# A nanobody against a folate-pathway kinase, edit by edit

We began with a 122-residue nanobody seated on 2-amino-4-hydroxy-6-hydroxymethyldihydropteridine pyrophosphokinase, with CDR1 and CDR2 against helices and loops, and CDR3 beside a strand.

Target: MTLCYIAIGSNLASPLAQASAAVKALGNLPESRLVAVSSFYRTPPLGPQDQPDYLNAVVALETGLEPLALLDHTQHIELEQGRERKDERWGPRTLDLDILLFGNLTLNTPRLTVPHYDMKNRMFMLYPLAEIAPELTFPDGETLHNCLARLPESPPSLW

Starting design: EVQLVESGGGLVQPGGSLRLSCAASGFDIEYSQMSWVRQAPGKGLEWIGRILFRSITAYNPSLESLVTISRDNSKNTLYLQMNSLRAEDTATYYCARLIGLLIDFEPYPDYWGQGTTVTVSS

The two are predicted to dock like this:
Amino acid sequence: MTLCYIAIGSNLASPLAQASAAVKALGNLPESRLVAVSSFYRTPPLGPQDQPDYLNAVVALETGLEPLALLDHTQHIELEQGRERKDERWGPRTLDLDILLFGNLTLNTPRLTVPHYDMKNRMFMLYPLAEIAPELTFPDGETLHNCLARLPESPPSLW
Amino acid sequence: EVQLVESGGGLVQPGGSLRLSCAASGFDIEYSQMSWVRQAPGKGLEWIGRILFRSITAYNPSLESLVTISRDNSKNTLYLQMNSLRAEDTATYYCARLIGLLIDFEPYPDYWGQGTTVTVSS
């Protein structure tokens, strides 16, 4: 079984309900066991202030699935729970599930890059990750502490 | 070796205020999730709140207006400020380091202090 981390993001209708449903769905994946769930974090919208806040979280999952099989499952959950209105091309997604890390694996394929290509720059991924894995070391040897130290000092709030 | 040592307990009158301290050693509290928990005589454990990286806090809603959790990273020390104390706040107060949370906010502490006793009485 491989320990992996999956980021959850939601910013449209009922983000708390969507995030909670996503956590439950991830816990029910085959060959998988939910190890930890971060708190739900609140990030205000960028740009127009009439947009809802983002909800962000990270889960730790032990899985026997291969990385692309896990991606198939997370994409299915996104589709099933996050895009109920599919009459629009490229309509807004209400749920994002991003595989951040898959053990110590470094993978770069057309469908999946792990570690996530931009996670070290995204406070809304790093804060929840730090909550559940404060001693994390990335496959390249960099510590999560180093990444956190580079973030601006203004933290997100909790949902 | 991880150690947590609470201090600052004692006798205080109703309506008074008190600040508890928790000196941590063996790890850096700056990056750790820390919590305060209390146990009134004859009662179970009651969580008070927790503090995360860069002082993000969450509190038990029934206590939120009465307590503030803070820390001084340079002293590796966690604090609990309590105001408007009542007799029901009489308890042993513990600091704890948390490893993670379940979705229902149940803490997973791996280390506890020995506690400091607060008595609220006339």

Numbering ran sequentially along each chain. In the binder's CDR2, Arg50 formed a salt bridge with target Glu131, while Phe53, Arg54 and Ile56 gathered around target Tyr127. All structures and binding effects here were computed rather than measured.

## Round 1: Arg54

Let's talk about glycine in place of Arg54, which hydrogen-bonded to target Tyr127 and the backbone of Leu148, Leu151 and Pro152. The edit was predicted to hurt binding severely, and the start remained the incumbent, our best design so far. No reliable pose emerged; presumably glycine, lacking a side chain, gave up an anchor.

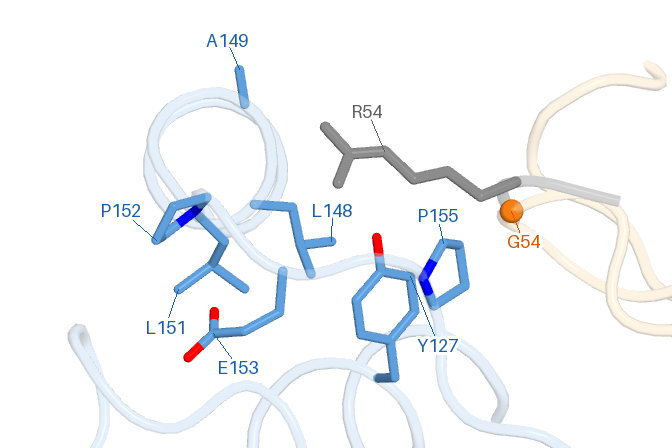
Glycine in place of Arg54 near target Tyr127 and Leu151, with old in gray, new in orange and target in blue. Dashes in these pictures mark polar contacts in a single prediction; only those that persist from model to model count as bonds in the text.

## Round 2: Tyr31 and Arg50

Next came aspartate in place of Tyr31, which lay against target His145 and Leu148, and histidine in place of Arg50, which bonded to target Ser39 and Glu131. Predicted affinity fell far below the incumbent's. The pose was uncertain, and losing either the aromatic packing or the salt bridge could have been responsible.

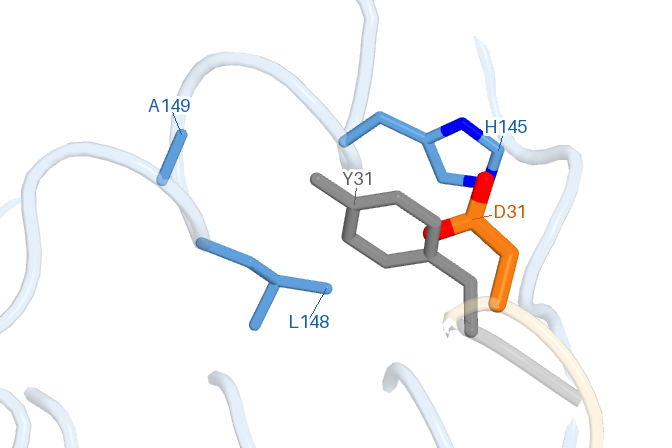
Aspartate in place of Tyr31, laid onto the earlier pose near target His145 and Leu148.

## Round 3: Arg50 and Leu101

Histidine in place of the salt-bridging Arg50 returned, now with tyrosine in place of CDR3's Leu101, whose backbone hydrogen-bonded to that of target Val37. Against the incumbent, the pair lost heavily on predicted binding. It could not be placed reliably. Histidine, shorter and mostly neutral, may have served Glu131 poorly, but tyrosine's bulk was also suspect.

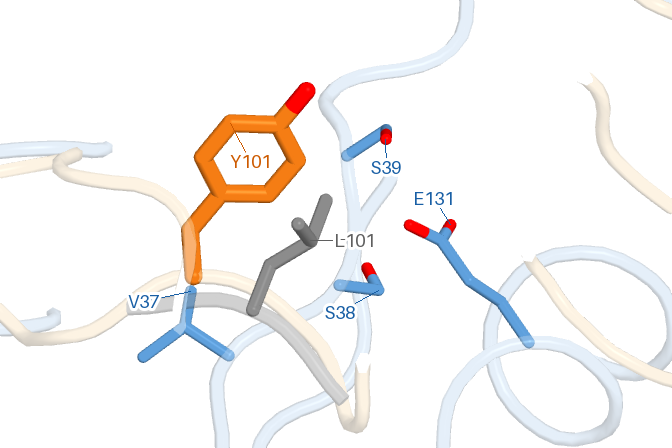
Tyrosine in place of Leu101 near target Val37 and Ser38.

## Round 4: Arg54

This round put phenylalanine in place of Arg54, which, besides hydrogen-bonding, rested against target Tyr127 and Pro155. According to the prediction, the binder became far worse at holding the target. With no dependable pose, we could only infer that a ring was no substitute for arginine's hydrogen-bond donors.

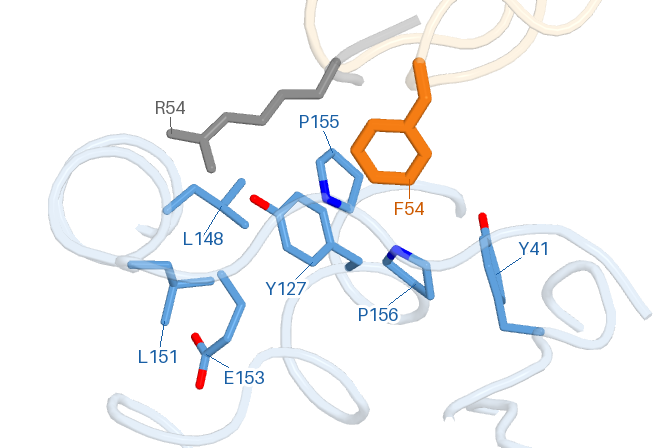
Phenylalanine in place of Arg54 near target Tyr127 and Pro155.

## Round 5: Phe53

Next door went leucine in place of Phe53, whose ring met target Tyr127 and Leu148. Under this variant, the modelled interaction was strongly disfavoured. Its contacts were unresolved, but the result suggested that ring shape mattered beyond hydrophobicity.

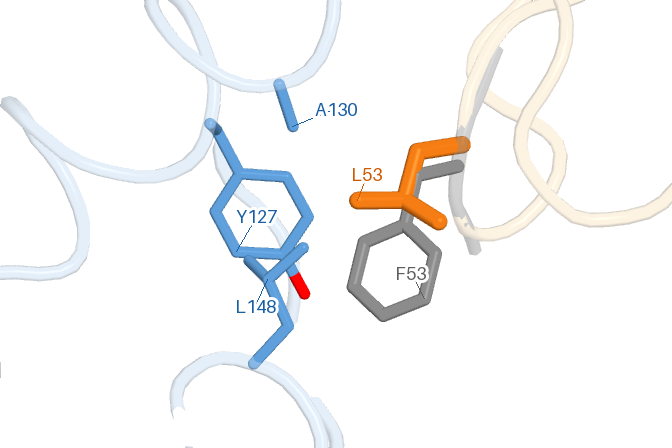
Leucine in place of Phe53 near target Tyr127 and Leu148.

## Round 6: Ser32

CDR1 received tyrosine in place of Ser32, which had no lasting target contact. In this variant, the binder's predicted hold was stronger, and it became the incumbent.

Tyr32 packed against target Pro134 and Glu135 and hydrogen-bonded to the latter, while binder Phe105 gained contact with target Val37. Tyrosine probably reached a loop that serine could not, offering a flat face to the proline and a hydroxyl to the glutamate.

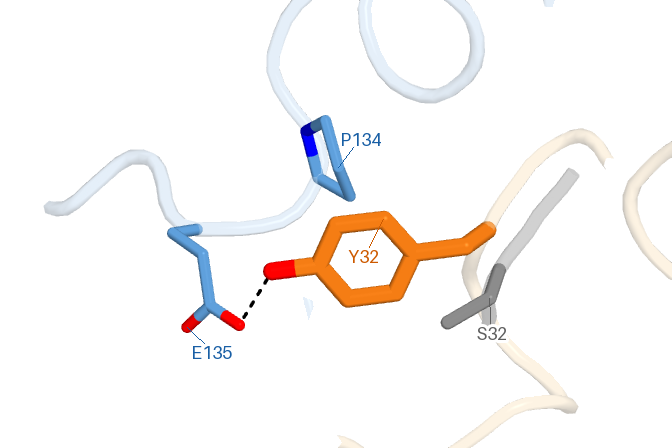
Tyrosine in place of Ser32 near target Pro134 and Glu135.

## Round 7: Ile103 and Tyr108

Let's turn to glutamate in place of Ile103, which rested on target Leu34, and leucine in place of Tyr108, which grazed target Val35. Together they helped predicted binding and were carried forward.

Glu103 kept the Leu34 contact and reached target Lys24, Leu108 still grazed Val35, and binder Phe105 left target Val23. Opposite charges may have helped, though no salt bridge appeared and neither edit was tried alone.

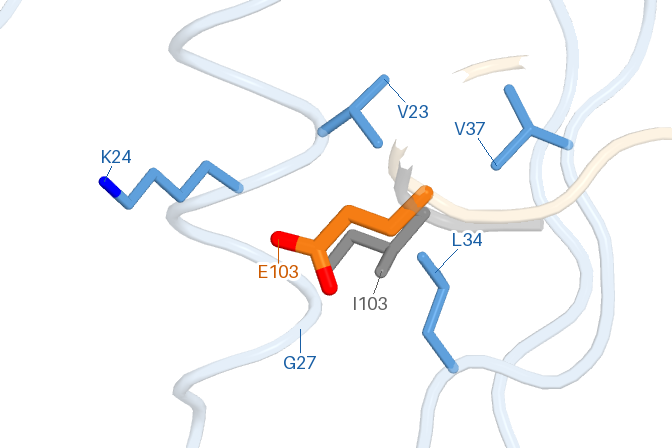
Glutamate in place of Ile103 near target Lys24 and Leu34.

## Round 8: Ile99

Then came valine in place of Ile99, which brushed target Ala36, Glu131 and Ile132. Computed affinity was roughly maintained, and the incumbent stayed. Valine made the same light contacts, with small shifts elsewhere, so the missing carbon probably contributed little.

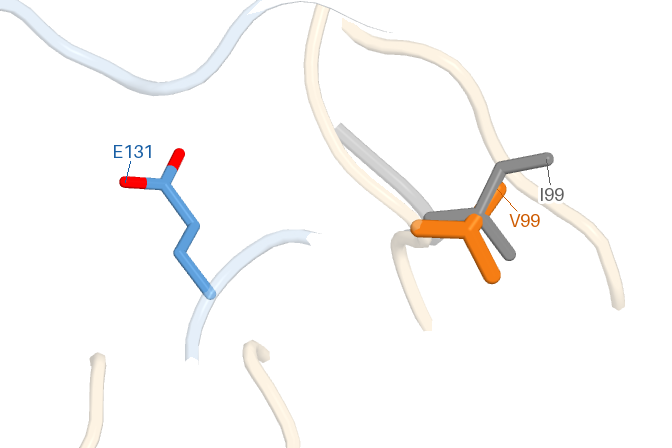
Valine in place of Ile99 near target Glu131.

## Round 9: Arg54

Glycine in place of Arg54 reappeared on the newer incumbent, where arginine still bonded to target Tyr127 and nearby backbone. The edit lost on predicted binding. This time a pose emerged: Gly54 made no steady contact, binder Phe53 shifted off target Leu148, and binder Ile56 lost target Tyr127 and Pro156. Arginine apparently helped position its neighbours too.

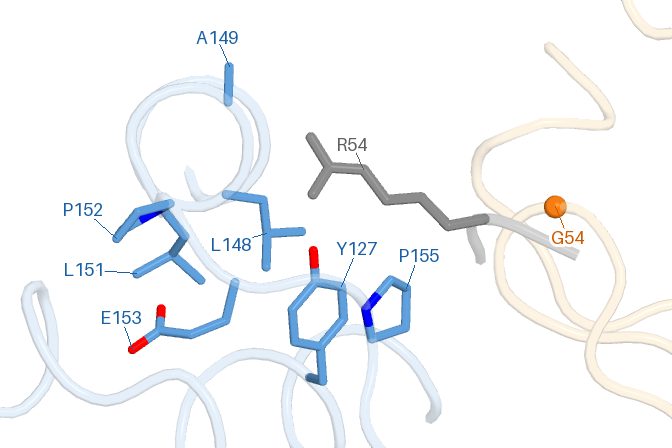
Glycine in place of Arg54 near target Tyr127 and Pro152.

## Round 10: Ile56 and Asp110

Here we had leucine in place of Ile56, which touched target Tyr127, Pro155, Pro156 and Leu158, and asparagine in place of Asp110, which had no steady partner. The prediction made the binder about as good at holding the target, and neither was kept. Leu56 retained only Pro155 and Leu158, and Asn110 stayed unengaged. The contacts did not explain the tie.

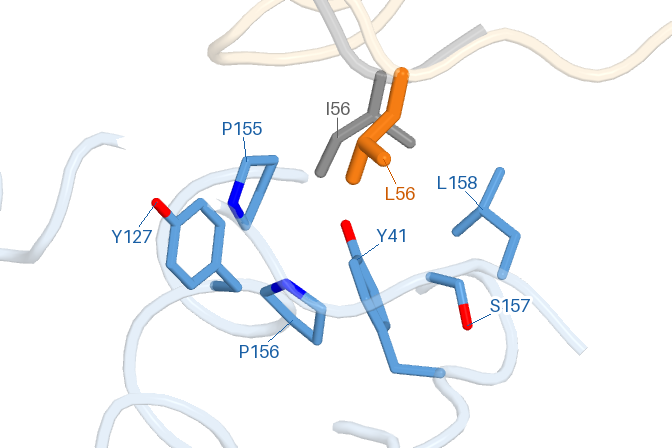
Leucine in place of Ile56 near target Pro155 and Leu158.

## Round 11: Arg54 and Gly100

Serine in place of Arg54, the partner of target Tyr127, came with arginine in place of Gly100, which skimmed target Val37 and Ile132. Under this variant, the computed interaction was heavily disfavoured. No trustworthy pose resulted; serine was probably too short, and the new arginine may have crowded CDR3.

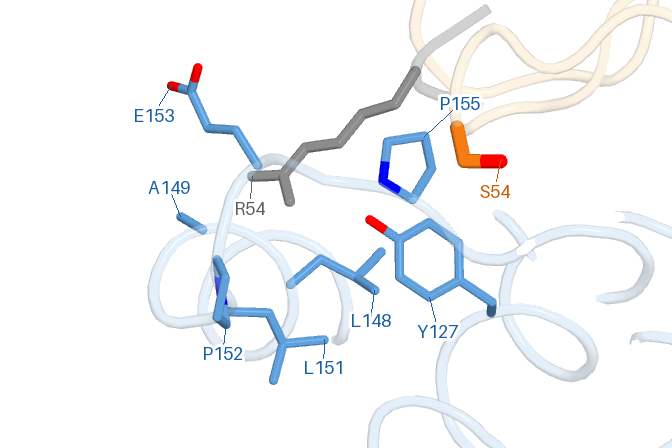
Serine in place of Arg54, laid onto the earlier pose near target Tyr127 and Pro152.

## Round 12: Tyr32 and Leu101

Next were lysine in place of Tyr32, which lay on target Pro134 and Glu135, and tyrosine in place of Leu101, which paired with target Val37. The binder's predicted hold was much weaker. Its placement was unclear and either edit could have contributed, though both variants carrying Tyr101 had now fared badly.

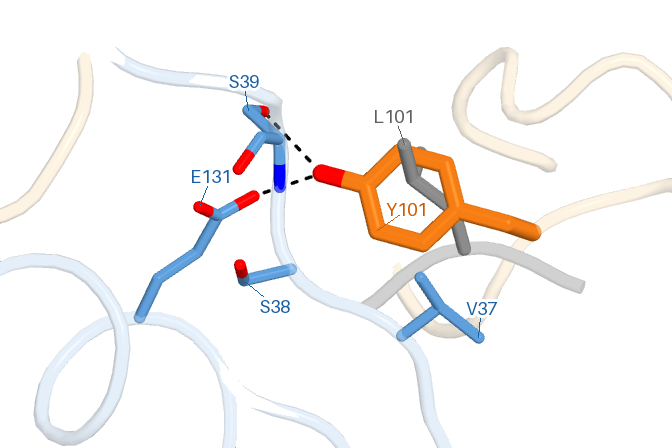
Tyrosine in place of Leu101 near target Val37 and Ser38.

## Round 13: Glu30 and Gln33

Consider serine in place of Glu30, which had no steady contact, and serine in place of Gln33, which hydrogen-bonded to target Glu131. They helped predicted binding, and both joined the incumbent.

Ser30 stayed free and Ser33 merely brushed Glu131. Elsewhere, binder Leu52 gained target Leu158, binder Leu108 gained target Ala36, and Arg54 regained its bond to the backbone of target Leu151. Smaller residues may have let the loops settle, or shedding a negative charge may have suited this acidic patch.

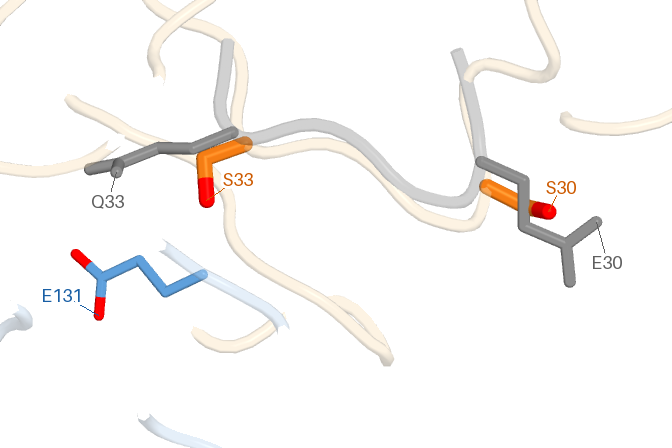
Serines in place of Gln33 and Glu30, with target Glu131.

## Round 14: Tyr32 and Ser33

Histidines went in place of Tyr32, on target Pro134 and Glu135, and Ser33, beside target Glu131. Relative to the incumbent, expected affinity dropped sharply. The pose was unresolved, but histidine may have lacked reach at the first position or room at the second.

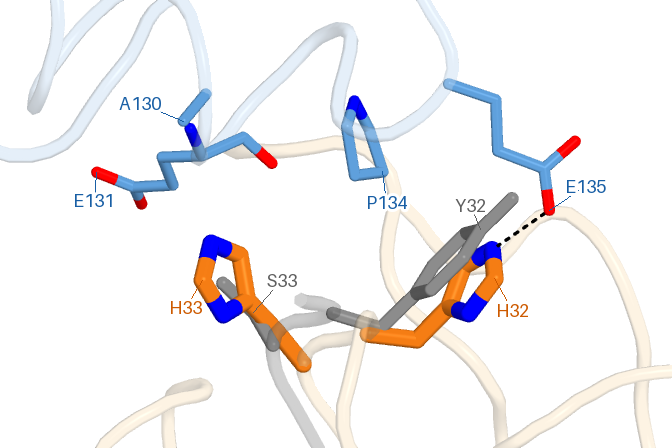
Histidines in place of Tyr32 and Ser33 near target Glu131, Pro134 and Glu135.

## Round 15: Tyr32 and Phe53

Leucine in place of Tyr32, the partner of target Pro134 and Glu135, accompanied methionine in place of Phe53, which met target Tyr127 and Leu148. Against the incumbent, they lost badly on modelled binding. Met53 kept both contacts, but Leu32 kept only Pro134, and Arg54 lost its bond to target Leu151. The missing hydroxyl or either missing ring could have mattered.

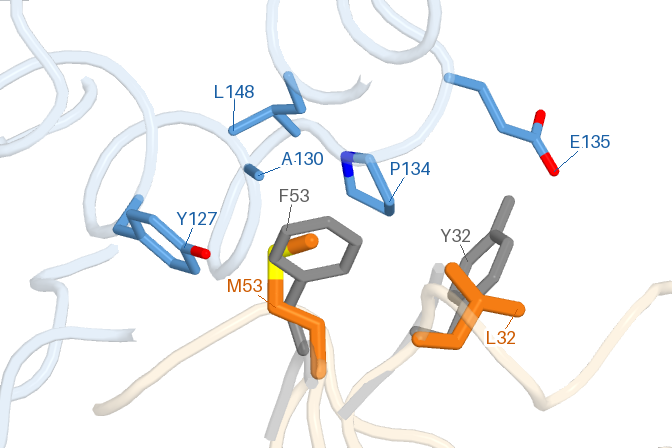
Methionine in place of Phe53 and leucine in place of Tyr32 near target Tyr127 and Pro134.

## Round 16: Gly100

Now came leucine in place of Gly100, which lightly touched target Val37, Glu131 and Ile132. According to the prediction, the binder held the target far less well. Leu100 grazed target Val35 and Ala36 instead. Binder Leu101 lost its backbone bond, Phe105 left target Phe40, and Leu108 left target Ala36. The added bulk probably pried CDR3 off the strand.

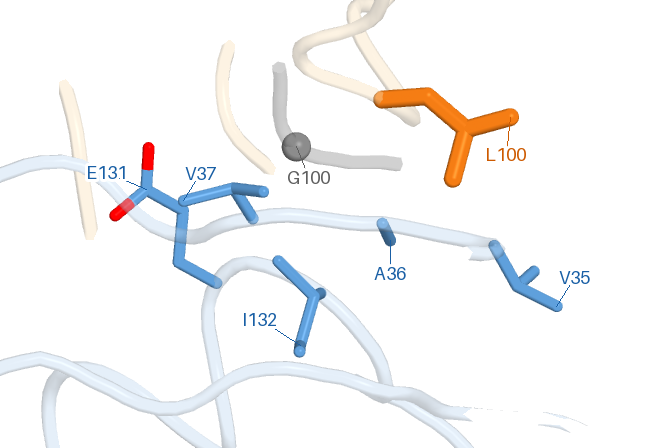
Leucine in place of Gly100 near target Val35, Ala36 and Val37.

## Round 17: Phe53 and Ile99

Isoleucine in place of Phe53, which lay against target Tyr127 and Leu148, came with tryptophan in place of Ile99, which skimmed target Ala36, Glu131 and Ile132. Under this variant, the predicted interaction was disfavoured. Trp99 reached target Pro134 and bonded to the backbone of Ile132, but Ile53 lost Leu148, and binder Arg54 and Ile56 shed contacts. The losses in CDR2 plausibly outweighed the gain.

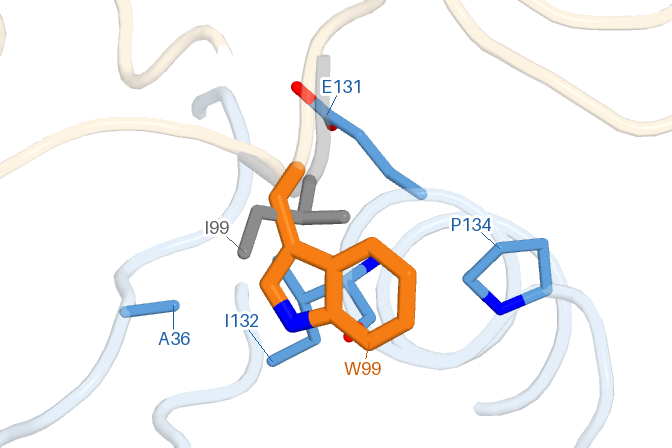
Tryptophan in place of Ile99 near target Ile132 and Pro134.

## What the target wanted

The best design came from round 13 and was predicted to bind far better than the start. It carried Ser30, Tyr32, Ser33, Glu103 and Leu108.

Final design: EVQLVESGGGLVQPGGSLRLSCAASGFDISYYSMSWVRQAPGKGLEWIGRILFRSITAYNPSLESLVTISRDNSKNTLYLQMNSLRAEDTATYYCARLIGLLEDFEPLPDYWGQGTTVTVSS

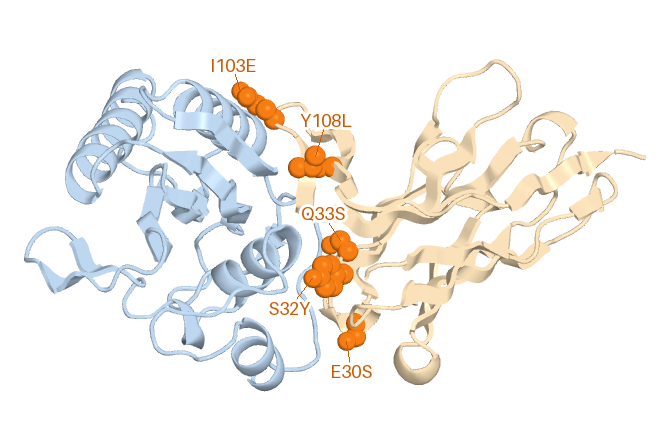
The final complex, with target in pale blue, binder in pale orange and changed side chains as orange spheres.

The predictions favoured keeping the binder's CDR2 core: Arg50 for target Ser39 and Glu131, aromatic Phe53 for target Tyr127 and Leu148, Arg54 for Tyr127 and the nearby backbone, and a branched hydrophobic residue at 56. In CDR1, they favoured Tyr32 on target Pro134 and Glu135, the only gain traced to a single edit. In CDR3, they favoured Gly100, with Leu101 paired to target Val37 and Phe105 against Val37 and Phe40. The serines at 30 and 33 were supported only as a pair, as were Glu103 and Leu108.

They argued against replacing Arg54, removing the ring at 53 or adding bulk at 100. Less certainly, because those edits never came alone, they also discouraged histidine at 50, tyrosine at 101, and lysine, histidine or leucine at 32.